Substitutions in a helical minibinder against a Cellvibrio ABM domain-containing protein

A site that mixes aromatic, aliphatic and proline side chains with charged and polar ones poses a double problem: a binder must cover the nonpolar surface without leaving polar groups cut off from both water and a partner. The target here, an ABM domain-containing protein from an unclassified Cellvibrio, presented such a site to a 91-residue minibinder.

Target sequence: MAITRINNFEAKVGSEQKLYEFLQSVISVVKNCPGCIGCQLLRSTENSANLVIVEQWDSIEAHRNAASAIPPEQLKAAYDFFATPPSGSYYTE

Starting binder sequence: SIREELYNEARFILWIVRNVLEFAKEAGMYDQYEKGKEIYEYIIEVLKDKGLSNEELEEIVEELEEEMLELIDEVAEEDPDLWDYLYIQTF

Folding the sequences together gives this model.
């Protein structure tokens, strides 16, 4: 049964476009990971600092395994763009 | 304000340090866990101290960033799965 992962992000003032572009680069890698069914980056129409990634995976394990595709330097760079801690959760129907 | 931004940075460092501590504890890295707990407790005291000047707060936040990075490197050197763990907390 497919799993949905929903991630919420808040950009620092002035870093909204940088975070958006960075998350696009993360999505381009994640889309090609084994078990990724689909992946979509969304911007809030009410606040451009708020972004969401909605992912569809074959399993929670497939999502966890995608971590090995992201270099540590990319993860560290992402910390510079966040105003608050990001969050993520798994969902099913 | 610059002051609010510095406190927000300290709170973000606290969040990262907490995640590193959770990983270290689960992995049985008790020395690294104890070192990280000292950093965590110090950040808590910084967040409570409303009498710091902006210059003092800037210096403290720079020190905290260095300590956080050293903790991450020490834990990741022993167990690189820390990076996967931090990824899951972030993405």
């Amino acid at each position: 049964m497919a799993i949905t992962r929903i991630n919420n992000f808040e950009a620092k003032v002035g870093s909204e476009q940088k975070l958006y572009e960075f998350l696009q680069s993360v999505i381009s890698v994640v889309k090609n990971c084994p078990g990724c069914i689909g992946c979509q980056l969304l911007r809030s129409t009410e606040n451009s600092a708020n972004l969401v990634i909605v992912e569809q995976w074959d399993s929670i394990e497939a999502h966890r395994n995608a971590a090995s595709a992201i270099p540590p330097e990319q993860l560290k760079a992402a910390y510079d763009f966040f105003a608050t801690p990001p969050s993520g959760s798994y969902y099913t129907e | 304000s610059i002051r609010e931004e510095l406190y927000n940075e300290a709170r973000f460092i606290l969040w990262i340090v907490r995640n590193v501590l959770e990983f270290a504890k689960e992995a049985g890295m008790y020395d690294q866990y104890e070192k990280g707990k000292e950093i965590y407790e110090y950040i808590i005291e910084v967040l409570k101290d409303k009498g710091l000047s902006n210059e003092e707060l800037e210096e403290i936040v720079e020190e905290l960033e260095e300590e956080m990075l050293e903790l991450i490197d020490e834990v990741a050197e022993e167990d690189p799965d820390l990076w996967d763990y931090l990824y899951i907390q972030t993405f």

Nothing was measured in a laboratory: structures were predicted, and each effect was judged from the computed interface. Each design was made from, and compared with, the best one so far, called the incumbent.

In the starting model, binder helix 1 lay against target Tyr79 and the loop running from Phe82 to Pro86, while Asp73 in binder helix 3 formed a salt bridge with target Lys76. Binder helix 4 ran along the target from Arg64 to Lys76, and the binder ended in Phe91, whose ring sat among nonpolar target side chains.

Design 1 carried p.Thr90Met in helix 4, and predicted affinity was essentially unchanged. The threonine had touched target Leu75, Phe82 and Pro86; methionine kept Leu75 and Pro86 but lost Phe82. Small shifts elsewhere, including a new contact between binder Tyr87 and target Leu75, brought no net benefit. The starting binder remained the incumbent.

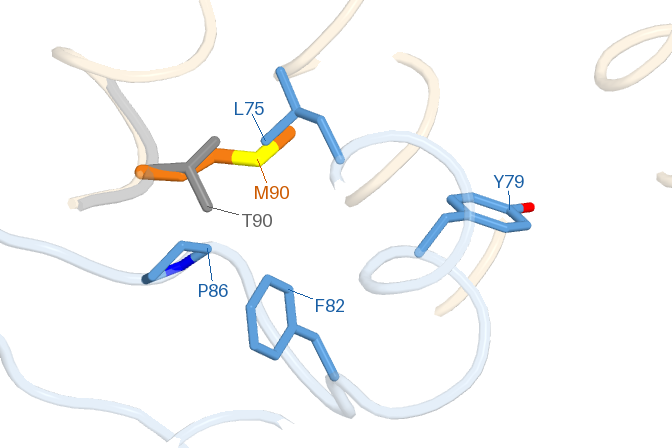
Binder p.Thr90Met with target Leu75, Tyr79, Phe82 and Pro86, showing the old side chain in gray, the new one in orange and target residues in blue. Throughout, dashed lines are the polar contacts of just the one model drawn; the discussion ignores those that don't recur across predictions.

In design 2, p.Glu9Asp in helix 1 was computed to be neutral. Both carboxylates formed a salt bridge with target Lys12, so the ion pair appeared to tolerate a side chain shorter by one methylene. The substitution was not retained.

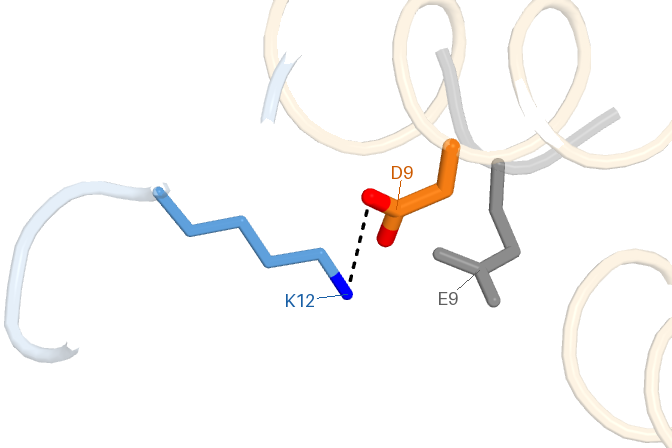
Binder p.Glu9Asp beside target Lys12.

The predicted effect of p.Trp83Glu, in design 3, was negative. This helix 4 tryptophan had rested against target Pro72 and Lys76, whereas glutamate touched only Pro72 and formed no salt bridge with the lysine. A broad indole face probably suited the proline ring and the lysine's hydrocarbon stem better than a carboxylate did.

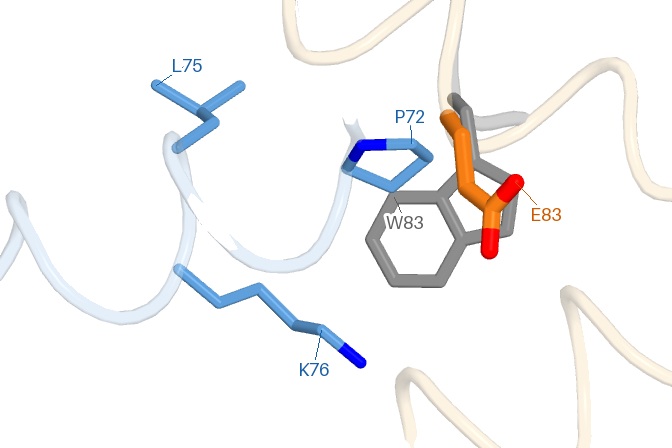
Binder p.Trp83Glu with target Pro72, Leu75 and Lys76.

Design 4 introduced p.Trp15Met in helix 1 and left predicted affinity about where it was. The indole had spanned target Pro85 and Pro86, and methionine reached only Pro85. Meanwhile, binder Leu69 met target Lys76 and binder Tyr87 gained hydrogen bonding to target His63, which may have offset the loss. The incumbent stood.

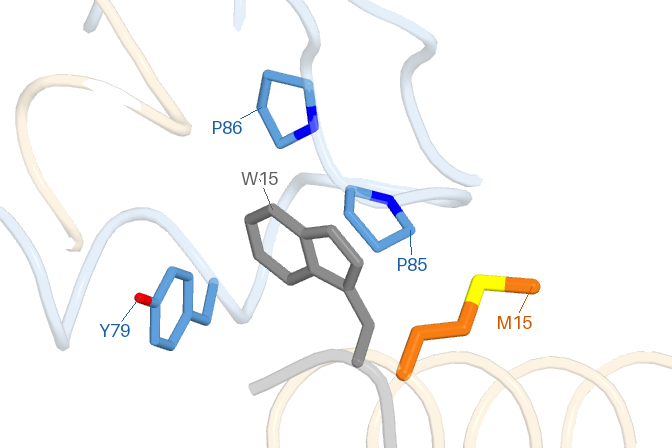
Binder p.Trp15Met with target Tyr79, Pro85 and Pro86.

With p.Ile16Arg in design 5, predicted affinity was much lower. The helix 1 isoleucine had made nonpolar contact with target Tyr79; arginine hydrogen-bonded to that residue instead, and the binder shifted on the target. New contacts formed along helix 1, but the salt bridge to target Lys12 disappeared and binder Trp83 left target Pro72. A long, charged side chain seemed hard to accommodate here in the original orientation.

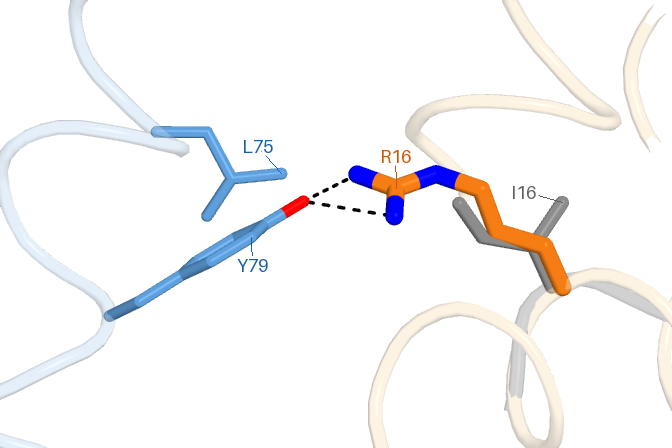
Binder p.Ile16Arg with target Leu75 and Tyr79, the old binder superimposed on the new pose.

Design 6 combined p.Trp15Phe and p.Tyr87Phe, with no appreciable predicted effect. Binder Phe15 still covered target Pro85 and Pro86. In helix 4, Phe87 retained the tyrosine's contacts with target Ala67 and Ile70, though not with Ala66. Together, the plain phenyl rings appeared to preserve enough nonpolar contact, but neither was carried forward.

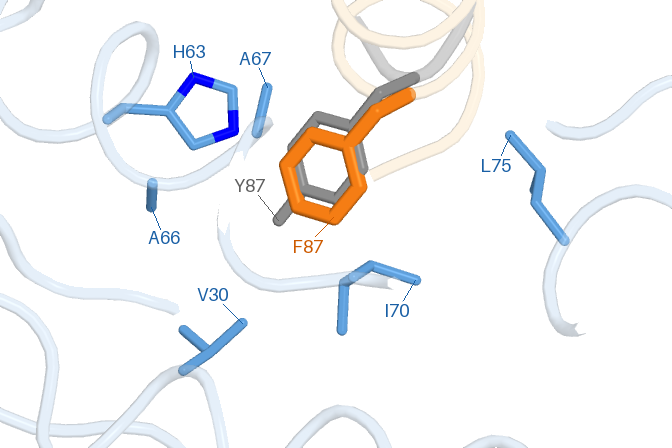
Binder p.Tyr87Phe with target Val30, His63, Ala66, Ala67, Ile70 and Leu75.

In design 7, p.Phe91Gln was computed to be strongly unfavorable. The terminal ring had nestled among target Phe9, Phe22, Val26 and Leu75, while its backbone hydrogen-bonded to target Arg5, Asn7 and His63. Glutamine kept only the Phe9 contact and the bonds to Arg5 and Asn7, and binder Ile88 also lost its backbone bond to Arg5. The likely cause was that a polar amide filled this hydrophobic pocket poorly, loosening the neighboring backbone as well.

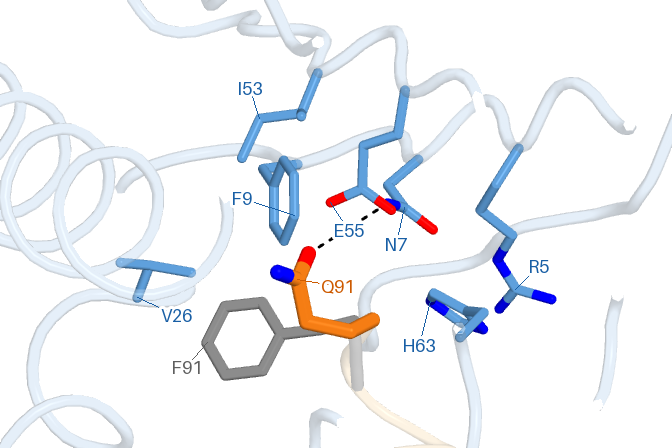
Binder p.Phe91Gln with target Arg5, Asn7, Phe9, Val26, Ile53, Glu55 and His63.

Design 8, bearing p.Tyr87Leu, roughly matched the incumbent in predicted affinity and did not replace it. Leucine kept target Ala67 and Ile70 and exchanged Ala66 for Leu75. This aliphatic patch apparently required neither an aromatic ring nor a hydroxyl from the binder.

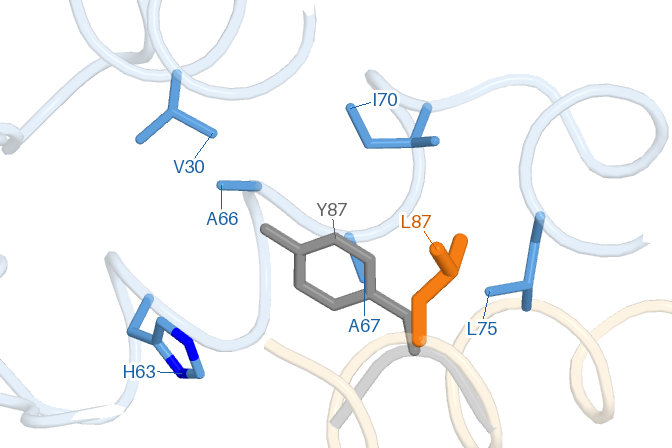
Binder p.Tyr87Leu with target Val30, His63, Ala66, Ala67, Ile70 and Leu75.

The substitution in design 9, p.Leu86Tyr in helix 4, lowered predicted affinity. Both side chains only grazed target Leu75 and Tyr79, so the local contacts offered no explanation. Farther away, binder Glu9 lost its salt bridge to target Lys12, although binder Trp15 and Tyr87 gained contacts.

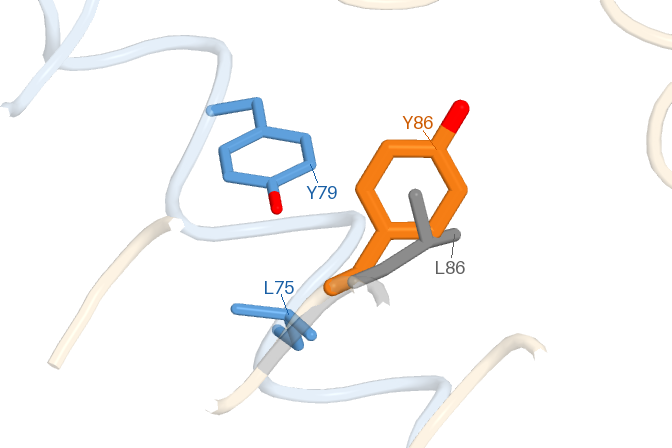
Binder p.Leu86Tyr near target Leu75 and Tyr79.

For p.Ile16Trp in design 10, the predicted effect was negative. Tryptophan lay against target Tyr79 as isoleucine had, and binder Ile13 and Glu65 also came into contact with that tyrosine. More contact therefore did not mean a better design. Taken with the arginine result, this suggested that binder position 16 disfavored large side chains.

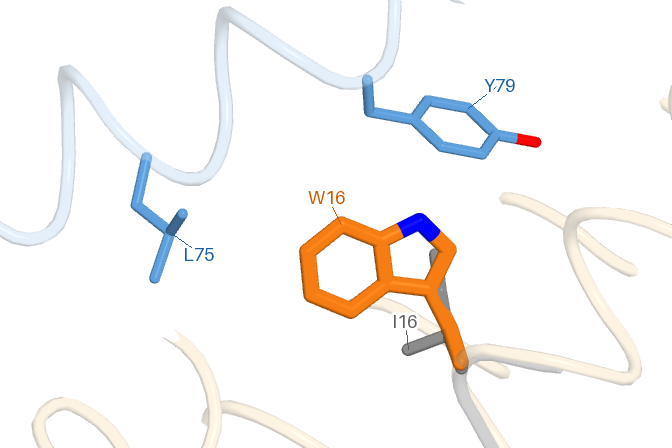
Binder p.Ile16Trp with target Leu75 and Tyr79.

Design 11 carried p.Thr90Leu, which was computed to be unfavorable. Leucine kept target Leu75 and Pro86 but traded Phe82 for Tyr79, and binder Trp15 lost its contact with target Pro86. Methionine had also lost Phe82, without penalty, so that loss alone was no explanation. Branched leucine may have adapted to the space less readily than flexible methionine.

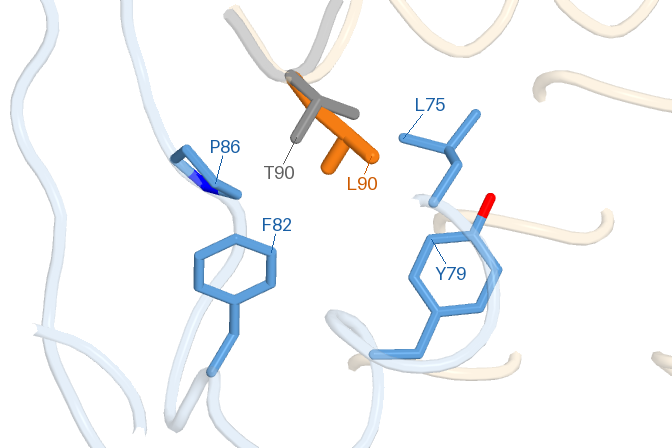
Binder p.Thr90Leu with target Leu75, Tyr79, Phe82 and Pro86.

In design 12, p.Gln89Phe near the end of helix 4 gave lower predicted affinity. Glutamine had only brushed target Pro86, and phenylalanine was similarly peripheral to target Pro86 and Ser87. The contacts did not account for the decline, though the new ring apparently found little target surface to cover.

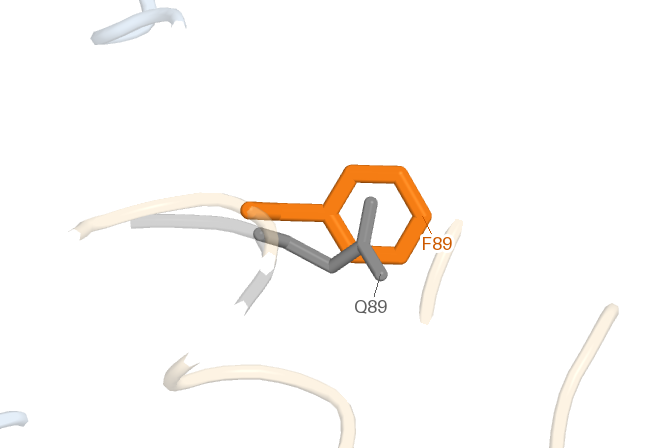
Binder p.Gln89Phe, with no target residue near enough to be drawn.

Design 13 placed p.Gln89Trp at the same position, and the predicted effect was again negative. The indole scarcely reached target Pro86, and binder Tyr87 lost contact with target Ala66. Both results were consistent with a position at the edge of the interface that suited a polar side chain better than a large aromatic one.

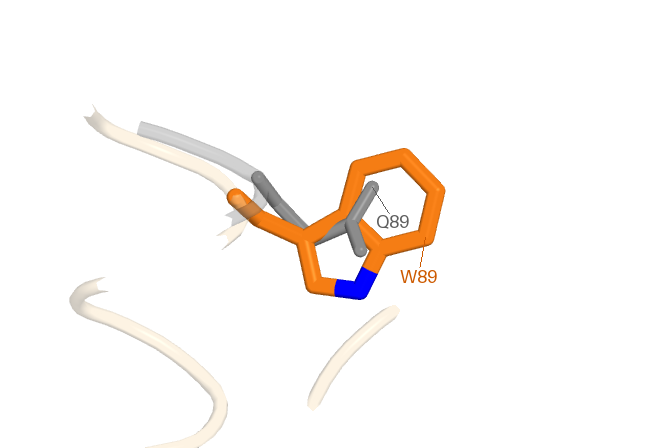
Binder p.Gln89Trp, with no target residue within drawing range.

Design 14 paired p.Asp84Tyr with p.Thr90Phe, and predicted affinity was far lower. Binder Tyr84 kept the aspartate's contact with target Ala67, leaned on target Arg64 and hydrogen-bonded to its backbone. Binder Phe90 touched the same residues as threonine had. However, the backbone bond from binder Ile88 to target Arg5 was lost. The added bulk may have disturbed the seating of helix 4, but neither substitution could be blamed individually.

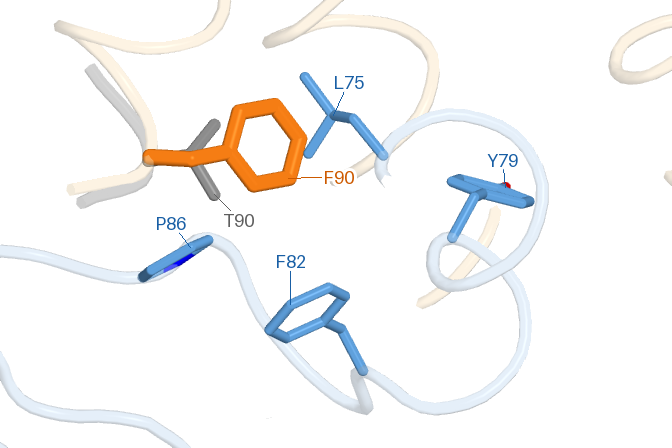
Binder p.Thr90Phe with target Leu75, Tyr79, Phe82 and Pro86.

In design 15, p.Ile88Val in helix 4 was computed to be favorable. Valine preserved both the backbone hydrogen bond to target Arg5 and the contact with target Arg64. Nearby, binder Tyr87 gained contact with target His63, while binder Phe91 lost target Phe22. Removing one carbon may have let the helix settle more comfortably, although the contacts showed no clear cause. This design became the incumbent.

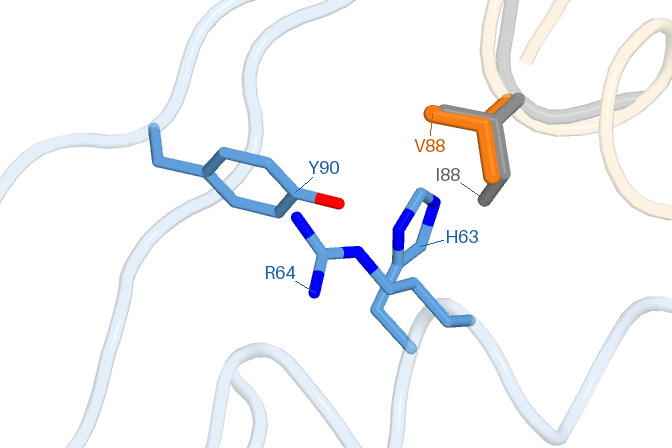
Binder p.Ile88Val with target His63, Arg64 and Tyr90.

Design 16 added p.Ile16Val and p.Asp84Thr, and predicted affinity was higher. Binder Val16 stayed against target Tyr79. Binder Thr84 touched target Arg64 as well as Ala67, and binder Tyr87 gained contact with Arg64 and hydrogen bonds to the backbone and side chain of target His63. A closer fit of helix 4 was a plausible reason, but the contribution of each substitution was not isolated. Both joined Val88 in the new incumbent.

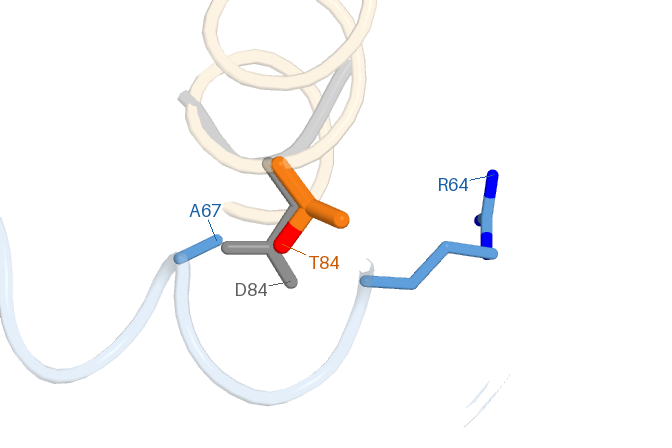
Binder p.Asp84Thr with target Arg64 and Ala67.

The combination of p.Phe12Gln and p.Met68Phe in design 17 had a strongly negative predicted effect. In helix 1, Phe12 had touched target Tyr79, Phe82, Thr84 and Pro85, whereas glutamine retained only Phe82. Binder Glu9 also came close to the like-charged target Asp80. Position 68, in binder helix 3, remained at the fringe of target Tyr79. Lost nonpolar coverage at position 12 was a reasonable explanation, though a cost from Phe68 could not be excluded.

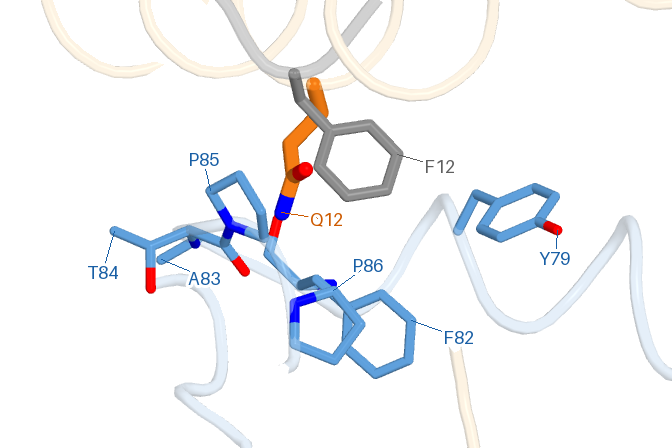
Binder p.Phe12Gln with target Tyr79, Phe82, Ala83, Thr84, Pro85 and Pro86.

Design 18 carried p.Phe12Leu alone, and the predicted effect was positive. Leucine gave up target Thr84 but held Tyr79, Phe82 and Pro85. Binder Trp15 now reached target Tyr79, while binder Thr90 lost target Pro86. A smaller hydrophobic side chain may have covered the same patch while giving the neighboring tryptophan room to settle. The substitution was carried forward.

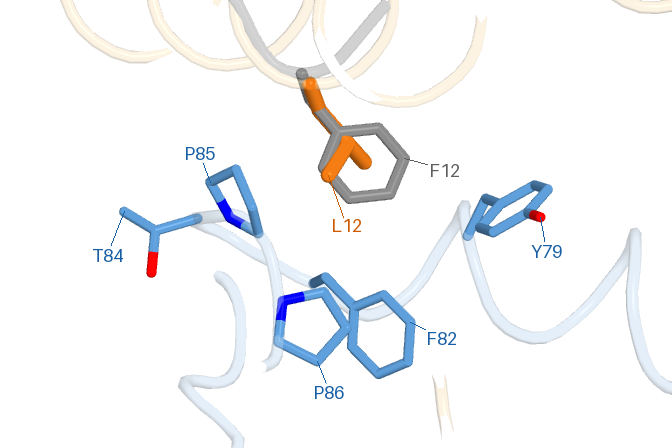
Binder p.Phe12Leu with target Tyr79, Phe82, Thr84, Pro85 and Pro86.

In design 19, p.Leu69Asn in helix 3 made little difference to predicted affinity. Leucine touched target Lys76 in the incumbent, and asparagine did likewise, suggesting that this contact did not depend on a hydrophobic side chain. Leucine was kept.

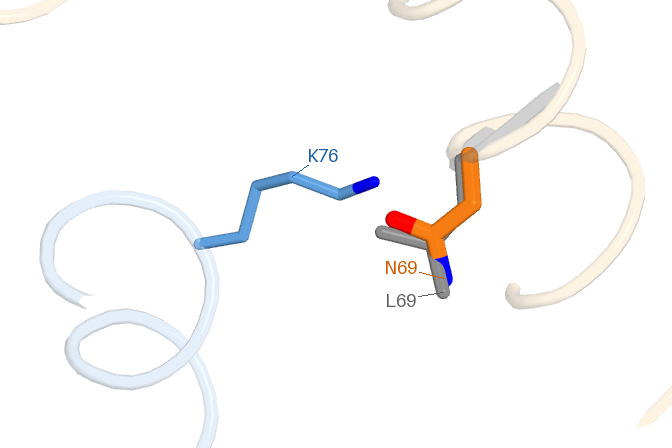
Binder p.Leu69Asn beside target Lys76.

The best design overall was design 18, which differed from the start by p.Phe12Leu, p.Ile16Val, p.Asp84Thr and p.Ile88Val. Its predicted affinity was much higher than that of the starting binder. Its interface was modelled with confidence, although binder Glu65 lay near the like-charged target Asp80.

Final binder sequence: SIREELYNEARLILWVVRNVLEFAKEAGMYDQYEKGKEIYEYIIEVLKDKGLSNEELEEIVEELEEEMLELIDEVAEEDPDLWTYLYVQTF

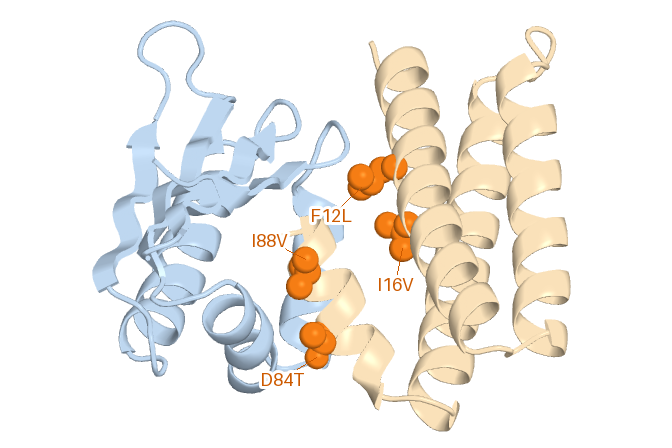
The whole final complex, with the target in pale blue, the binder in pale orange and side chains that differ from the start as orange spheres.

Taken together, the predictions favored a binder that met this target with well-fitted nonpolar side chains. At the C terminus they favored Phe91, with its ring among target Phe9, Val26 and Leu75 and its backbone bonded to target Arg5, Asn7 and His63. Along binder helix 4 they favored a broad Trp83 against target Pro72 and Lys76, and a compact Val88 beside target Arg64. Against target Tyr79 and the adjoining loop, they favored modest hydrophobic residues in helix 1, Leu12 and Val16, although Val16 was supported only jointly with binder Thr84. Nothing tried at binder position 90 improved on threonine. Binder positions 15 and 87 accepted other nonpolar residues, position 9 accepted either acid, and position 69 accepted asparagine.

The predictions disfavored the polar or charged replacements tried at binder positions 16, 83 and 91, and probably the one at position 12. They also disfavored large aromatic rings at positions 16, 86 and 89, leucine at position 90, and paired aromatics at positions 84 and 90. Every computed gain came from side chains of similar or smaller size that kept the main nonpolar contacts and backbone hydrogen bonds in place.